The surface that the binder covers is a helical face of tubulin-specific chaperone A from Coccoidea, rich in lysine and arginine. The binder is a 93-residue minibinder that lays its first two helices against this face. All structures and binding effects described here are computed, not measured.

Target sequence: MEGEAKNLKIKTGTLKRLTKEKVMYEQEVVTLQEKLKMYKDEGRDEYFIKKQTEVLKEASMMVPDTLRRLQKAYQDLKMNVEGATNVPQDSEIYGNASAALTNAEPHLVE

Starting binder: SRELSEEEIEEKLEDLYERVPRRLGVSKPLFLQVIDEVAEIILQGIEDPEELFEAVMAVIEELRRRHGKNPFGKITREEVERLAREELERRSQ

In silico complex, binder last:
Amino acid sequence: MEGEAKNLKIKTGTLKRLTKEKVMYEQEVVTLQEKLKMYKDEGRDEYFIKKQTEVLKEASMMVPDTLRRLQKAYQDLKMNVEGATNVPQDSEIYGNASAALTNAEPHLVE
Amino acid sequence: SRELSEEEIEEKLEDLYERVPRRLGVSKPLFLQVIDEVAEIILQGIEDPEELFEAVMAVIEELRRRHGKNPFGKITREEVERLAREELERRSQ
């Protein structure tokens, strides 16, 4: 009983964090892309552009990594919700886990 | 307290995500994923922030000792779970 509830709380927290992180990294990539375009349009020197391109490349690598972690956390929580026979379906814990799954679903793809 | 809220769990995980990679000096995403897997197990028995950090670090350093700097394809979920549960057991005595 208590072990199942605690496990759901922990996995819910992980999924919520990864959902937020994916959104954050996606937004960072968009912001960096826009800045890089602006810097090129301004005619900034080649070395500055090269450094900013490297920053964008590094940030871009975080998105697919975070996506993979998010997908795994989603499936893990989903399986644990489906197997949690000792956690009432009308409980706050169950409701929060279900909400986290729903909120993560649009972000499970690139 | 003995029963963590979901918000408190989120805070503990965010703290680990900031501190562990900094301590390790790693830039590769794989260890980030392993941190989640280790922390999920350790949190079942250790909730003090400093003890949690030390326990997670102990497991990650052991994985690093076994697999070196490039652990891709070598670390399984089974191994992570085994080491994390052993560490939790050690600290519960």

At the outset, binder helix 1 runs along the target's K9, I10, K16 and R17. Helix 2 reaches from the target's R69 and K72, past T14 and I10, to K6. Each design is compared with the reference, the best binder so far, which is initially the starting sequence. Substitutions always refer to the binder.

What P29G/Q33D produces, where the target is concerned, is tighter predicted binding. Both positions lie in helix 2. Q33 only rests against the target's R69, whereas D33 keeps that contact and forms salt bridges with R68 and R69. Position 29 remains peripheral, grazing the target's D65 as proline and M62 as glycine, and binder R77 loses its salt bridge to target D76. A carboxylate beside paired arginines is a plausible source of the gain, though the glycine may contribute. This design becomes the reference.

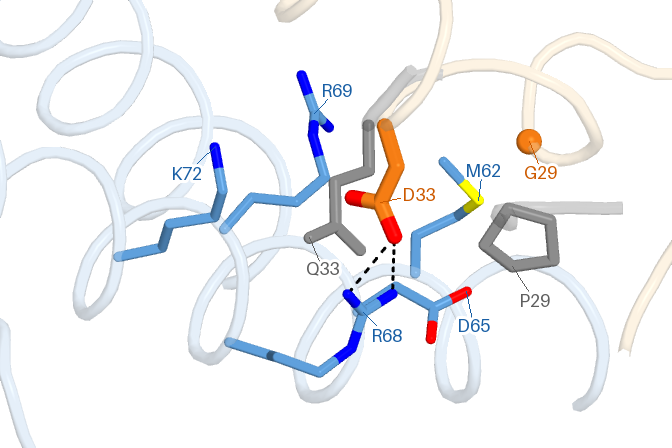
Q33D and P29G near target M62, D65, R68, R69 and K72, with old side chains in gray, new ones in orange and target residues in blue. Here and below, any dashes link polar atoms that lie close in one sampled model; the discussion ignores those that don't recur across predictions.

The predicted effect of K12M/P21L on binding, judged against the reference, is an improvement. Neither helix 1 position makes steady contact with the target before or after, and binder Y17 loses a hydrogen bond to target R17, so the contacts do not explain the result. Replacing a proline may steady the helix, but that is conjecture. Both substitutions are carried forward.

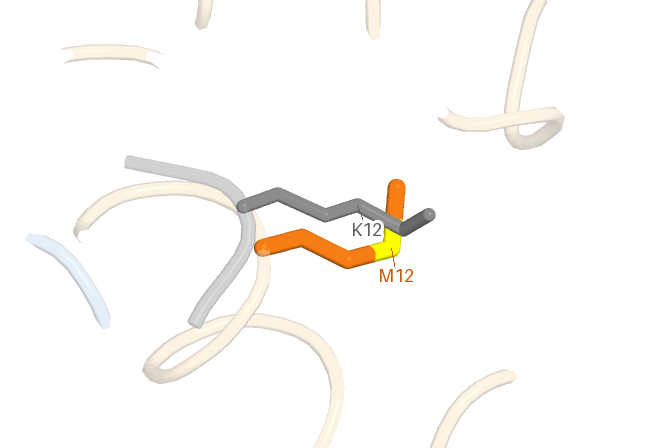
K12M, with no target residue close enough to be drawn.

The E14Y/D33P variant, modelled in complex with the target, is seemingly a much weaker binder. In helix 1, E14 lies against the target's R17 and pairs with K20; tyrosine keeps the packing but loses the salt bridge. Position 33, which in the current reference simply packs against target R69, still does so as proline. The design gives up negative charge on a basic surface, and proline may also distort helix 2. It is set aside.

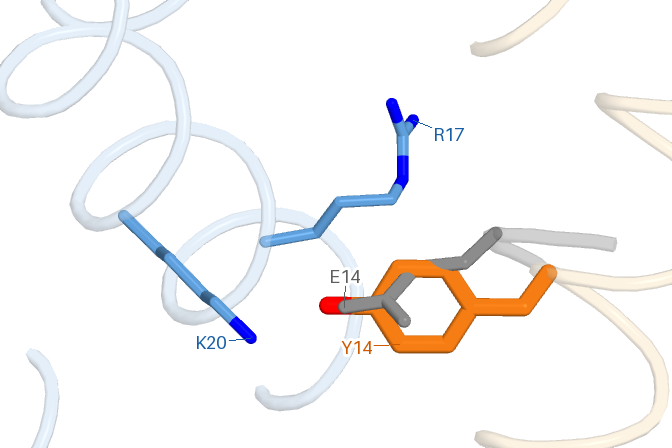
E14Y beside target R17 and K20.

The E14S/L43K pair greatly reduces predicted affinity for the target. No reliable complex emerges, so only the former contacts can guide interpretation. Serine lacks the charge and reach with which E14 engages target K20. L43, in helix 2, packs against target I10 and makes a backbone hydrogen bond with K6, and lysine would bring a positive charge to this nonpolar contact beside a target lysine. Either change could be responsible.

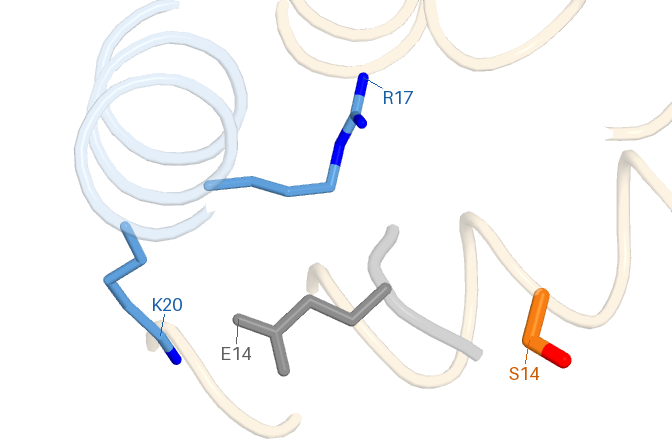
E14S near target R17 and K20, with the variant laid onto the earlier design's pose.

Following L4V/I9L/E37D, predicted binding is essentially unaltered. V4, in the opening loop, retains the backbone hydrogen bond to target K9, a contact that needs no particular side chain. L9 in helix 1 covers the target's K9 and I10 as isoleucine does, and D37 in helix 2 still pairs with target K72. These conservative exchanges preserve the contacts without evident gain, and the reference stands.

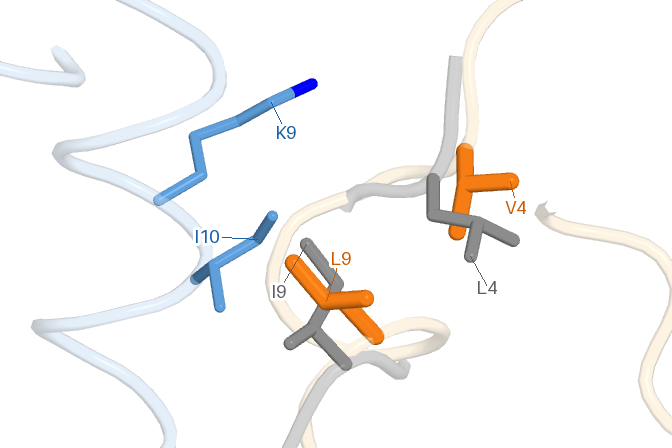
I9L and L4V beside target K9 and I10.

If D36L/L43I/L88E is engineered into this binder, the target is expected to find it a far looser partner. The model yields no dependable arrangement of the two proteins. In the reference, D36 of helix 2 sits against target T14 and forms a salt bridge with R17, which leucine cannot do. Isoleucine keeps position 43 nonpolar, but its branching near the backbone may fit target I10 differently. L88 in helix 4 has no steady target contact, although a charge there could disturb the binder's fold. The causes cannot be separated.

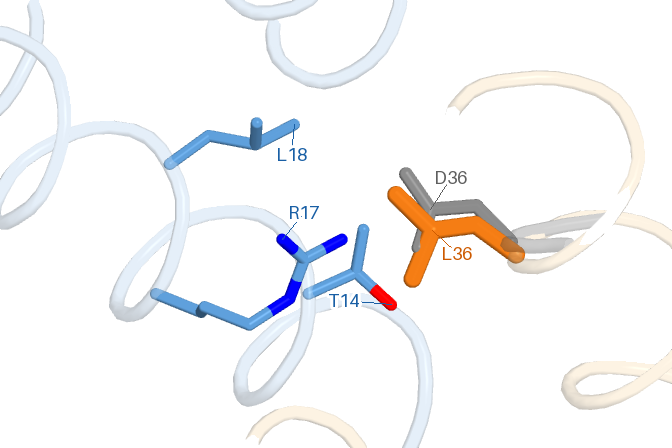
D36L near target T14, R17 and L18, with the variant laid onto the earlier design's pose.

What E10Q/Y17N/R77K produces is little change in predicted binding. In helix 1, E10 bridges to the target's K16 and K20, while Q10 instead lies on G13 and hydrogen-bonds to R17 and the backbone of I10. Y17 packs on target R17 and hydrogen-bonds to R69, but the smaller N17 hardly reaches R17. Position 77, in helix 4, only skims target D76 either way. Binder E14 loses its bridge to K20, while D33 gains bridges to target R69 and K72. Gains and losses appear to balance, and the reference is kept.

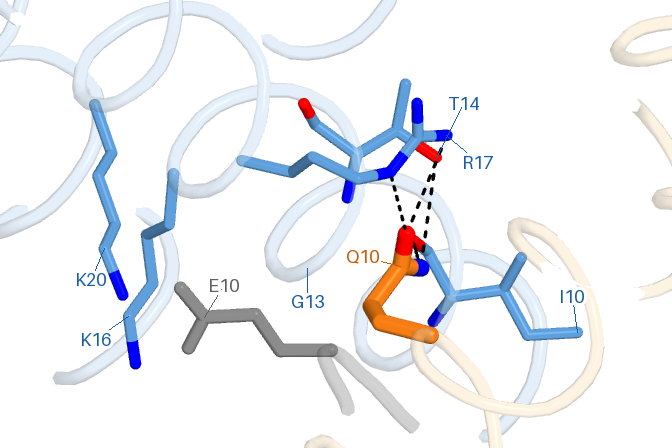
E10Q among target I10, G13, T14, K16, R17 and K20.

The computed effect of D36E/E40L/Q44R, set against the reference, is a large reduction in binding. All three lie in helix 2, and the variant cannot be placed with confidence. Glutamate keeps the charge of D36 but may be too long for its place by target T14 and R17. Leucine removes the polar links of E40 to target K11 and T14. Q44 hydrogen-bonds to target N7 and, through the backbone, to K6, where arginine would add like charge. No single substitution can be blamed.

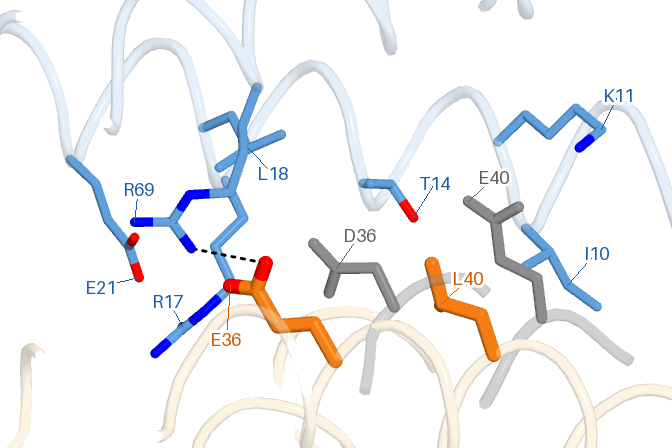
E40L and D36E with target I10, K11, T14, R17, L18, E21 and R69.

Modelled with the target, the E3L/E6L/I9N variant appears to be a weaker binder. In the opening loop, E3 pairs with target K9, albeit close to the acidic E2, whereas L3 packs against K6. L6, in helix 1, sits more firmly on target K9 and N96 than the glutamate does. N9 trades the packing of isoleucine on target K9 and I10 for a hydrogen bond to the K9 backbone, and binder E10 loses its bridge to K20. The new contacts seem not to repay the lost charge pairing and nonpolar cover of I10.

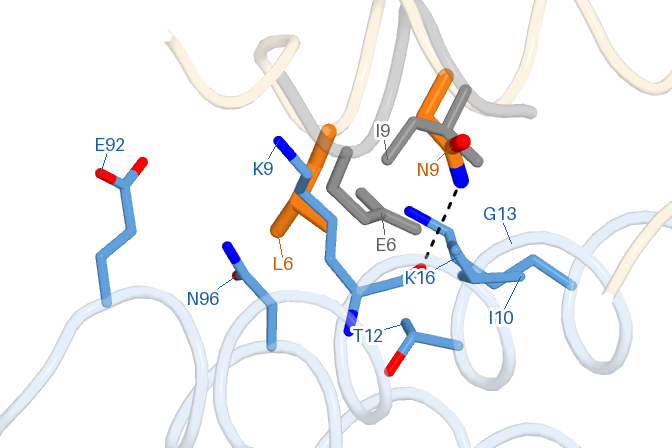
E6L and I9N with target K9, I10, T12, G13, K16, E92 and N96.

The L4F/E6Y/E40L combination sharply lowers predicted affinity, leaving no trustworthy model of the complex. L4 makes its backbone hydrogen bond to target K9, and E6 only brushes K9, T12 and N96, so aromatic rings at both positions may crowd this end of the interface. Leucine again removes the polar contacts of E40, but this design does not isolate their worth.

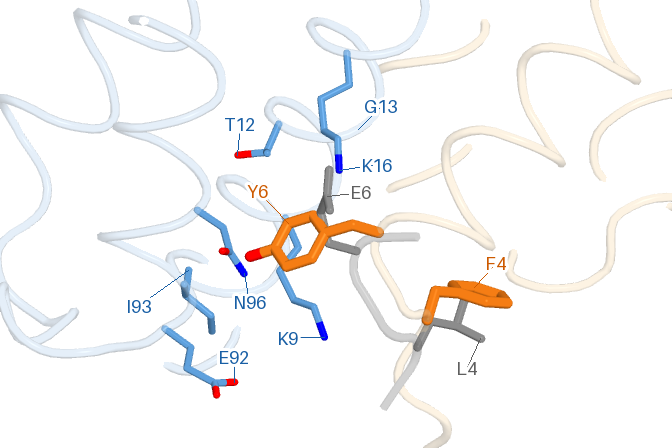
E6Y and L4F near target K9, T12, G13, K16, E92, I93 and N96.

Following E6Q/L13R/E40R, predicted binding is greatly reduced. Here too the binder finds no convincing position. L13, in helix 1, lies against the target's G13 and T14, close to R17, and E40 pairs with target K11. Arginines at these positions would bring bulk and positive charge to an already basic surface, while E6Q removes another acid. Electrostatic repulsion is a reasonable inference.

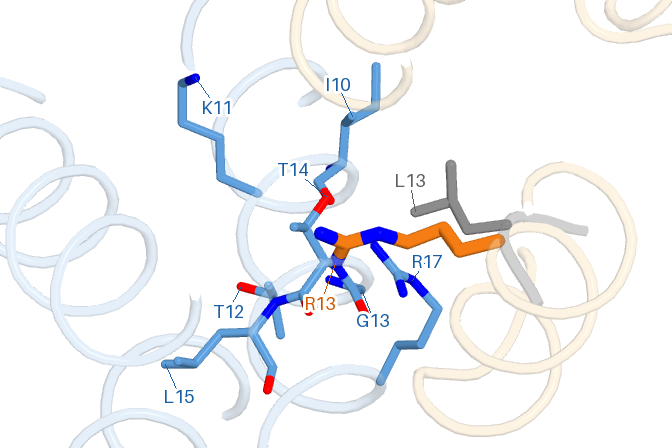
L13R near target I10, K11, T12, G13, T14, L15 and R17, with the variant laid onto the earlier design's pose.

If E10N/D33E is introduced, the target is predicted to find the binder a looser partner. The longer E33 forms salt bridges with target R68 and K72, but the short, neutral N10 gives up K16 and K20 and only grazes G13 and R17. Other helix 1 contacts go too: binder L13 leaves target G13, E14 loses K20, and Y17 no longer packs on R17. Since glutamine at position 10 is tolerated in another combination, the loss may reflect reach as much as charge.

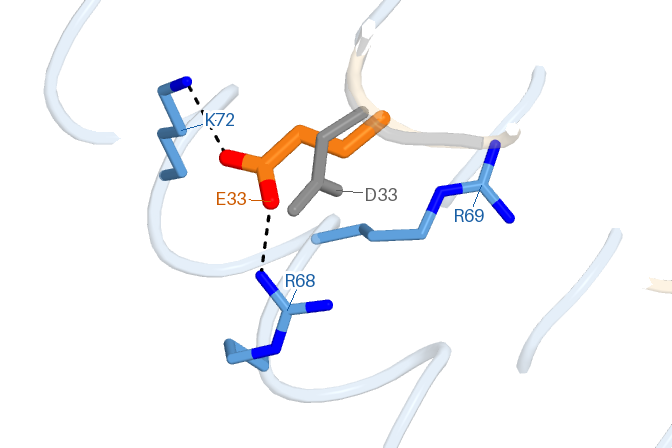
D33E beside target R68, R69 and K72.

What L13E/G45L produces is predicted binding about equal to that of the reference. E13 packs on target T14 and R17, hydrogen-bonding to the former and pairing with the latter. Binder D36 loses its own bridge to R17, suggesting that one acid takes over from the other. Binder E10 also loses its bridge to K16, and Y17 moves its hydrogen bond from target R69 to R17. Position 45 in helix 2, barely in reach of target K6 as glycine, has no steady contact as leucine. The reference is retained.

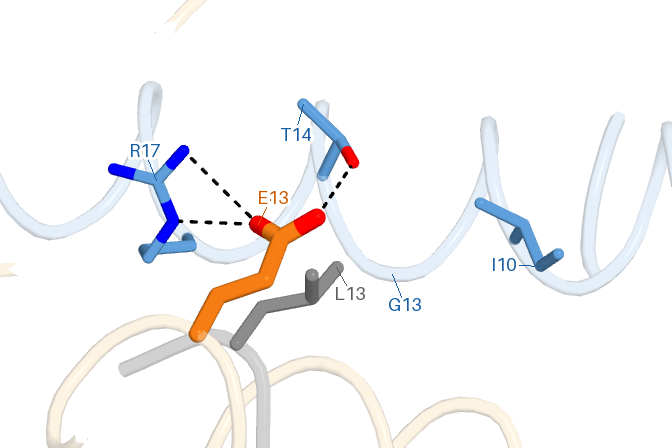
L13E with target I10, G13, T14 and R17.

The predicted effect of E14K/L43S/E47Q is a large reduction in binding, and no credible complex is obtained. K14 would put a positive charge opposite target R17 and K20. Serine is small and polar where L43 covers target I10, and glutamine cannot keep the salt bridge from E47, in the loop after helix 2, to target K6. Each change removes a complementary feature, and their shares are unknown.

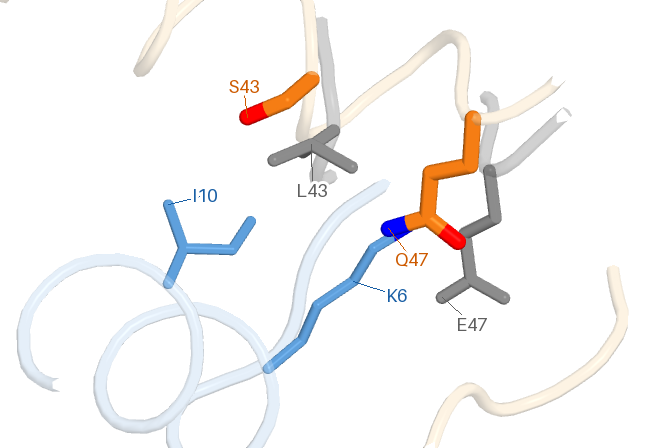
L43S and E47Q beside target K6 and I10.

The E40L/K69E/G73A variant is, as modelled, seemingly a stronger binder. E40 packs on target I10 and has polar links to K11 and T14, but it also lies near the acidic D76. L40 packs against I10 and K11 without that repulsion. Binder L13 now reaches I10 too, and E6 gains contact with target I93, although binder R77 comes close to the like charge of target K72. Loop positions 69 and 73 make no steady target contact. Fuller burial of I10 is a plausible explanation, but the loop substitutions may help indirectly. The earlier losses with E40L thus probably owe much to its companions. This design becomes the reference.

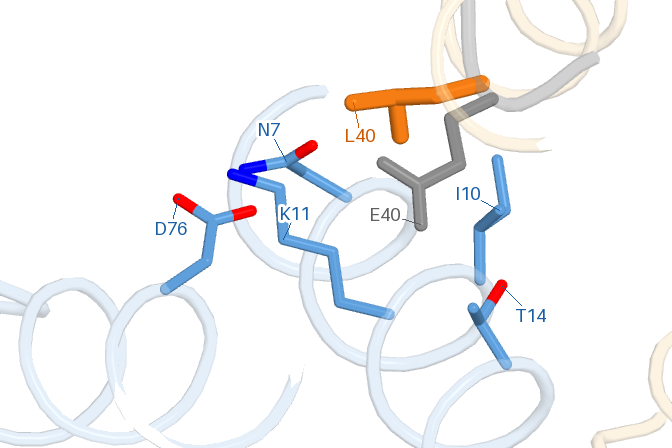
E40L with target N7, I10, K11, T14 and D76.

The L13G/D36Q pair greatly reduces predicted affinity, and the binder has no well-defined placement. Glycine removes the side chain that covers target I10 and G13, and may loosen helix 1. Glutamine removes the charge with which D36 engages target R17, and this time no acid at position 13 can stand in.

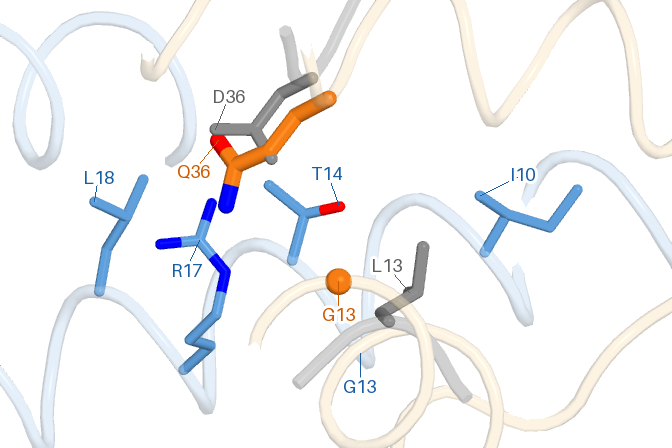
D36Q and L13G near target I10, G13, T14, R17 and L18, with the variant laid onto the earlier design's pose.

Following L32R/L43A, predicted binding is far weaker, again without a reliable complex. L32 in helix 2 rests against target R69, so arginine would set like charges together. Alanine would leave target I10 less covered than L43 does. Both are plausible costs, and neither substitution is kept.

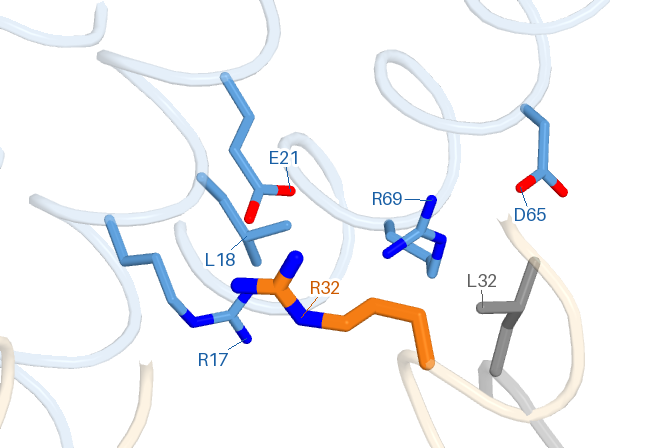
L32R near target R17, L18, E21, D65 and R69, with the variant laid onto the earlier design's pose.

If L30P/F72K/R77K is engineered into the binder, the target is expected to find it a tighter partner. Position 30 in helix 2 and loop position 72 have no steady target contact before or after. Binder R77 lies near target K72, and K77 no longer makes that unfavorable approach. Binder D33 gains a salt bridge to target R69, while Q44 loses its backbone hydrogen bond to K6. Relief of repulsion may contribute, but R77K also appears in an earlier neutral design and cannot take the credit alone. All three substitutions are kept.

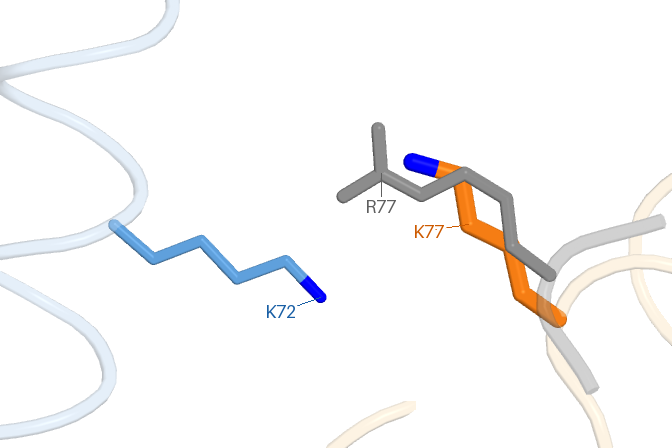
R77K near target K72.

This last design is the best overall, and is predicted to bind far better than the starting binder, with a confidently modelled interface. It carries K12M, P21L, P29G, L30P, Q33D, E40L, K69E, F72K, G73A and R77K.

Final binder: SRELSEEEIEEMLEDLYERVLRRLGVSKGPFLDVIDEVALIILQGIEDPEELFEAVMAVIEELRRRHGENPKAKITKEEVERLAREELERRSQ

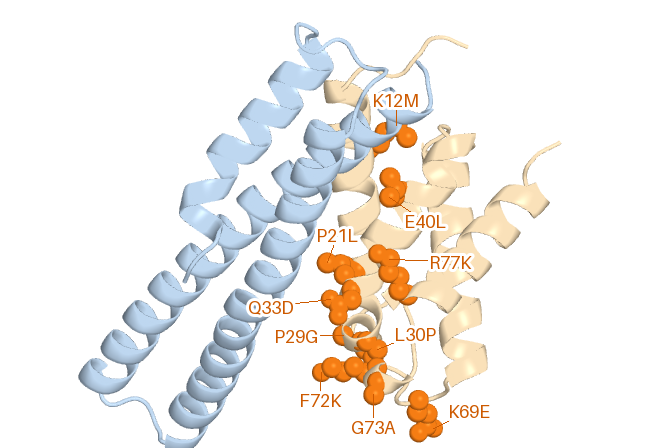
The final complex, with the target in pale blue, the binder in pale orange and side chains that differ from the start as orange spheres.

For this target, the predictions favor a nonpolar patch surrounded by acids. Binder I9, L13, L40 and L43 cover target I10, while L32 packs on target R69 and Y17 on R17 and E21. Around them, binder E10 and E14 address target K16 and K20, D36 pairs with R17, D33 with R68 and R69, and E47 with K6. Binder L4 and E6 hold the edge by target K9 and N96. There is some latitude, since designs with leucine at binder position 9, glutamine at 10 or glutamate at 13 fare about as well as their reference.

The predictions disfavor new positive charges facing the basic surface, aromatic residues at binder positions 4 and 6, and small or polar residues at 9 and 43. Every design that replaces E14, D36 or L43 fares far worse, so these are the most prudent residues to preserve. Because substitutions are always tested together, these preferences remain inferences about individual positions.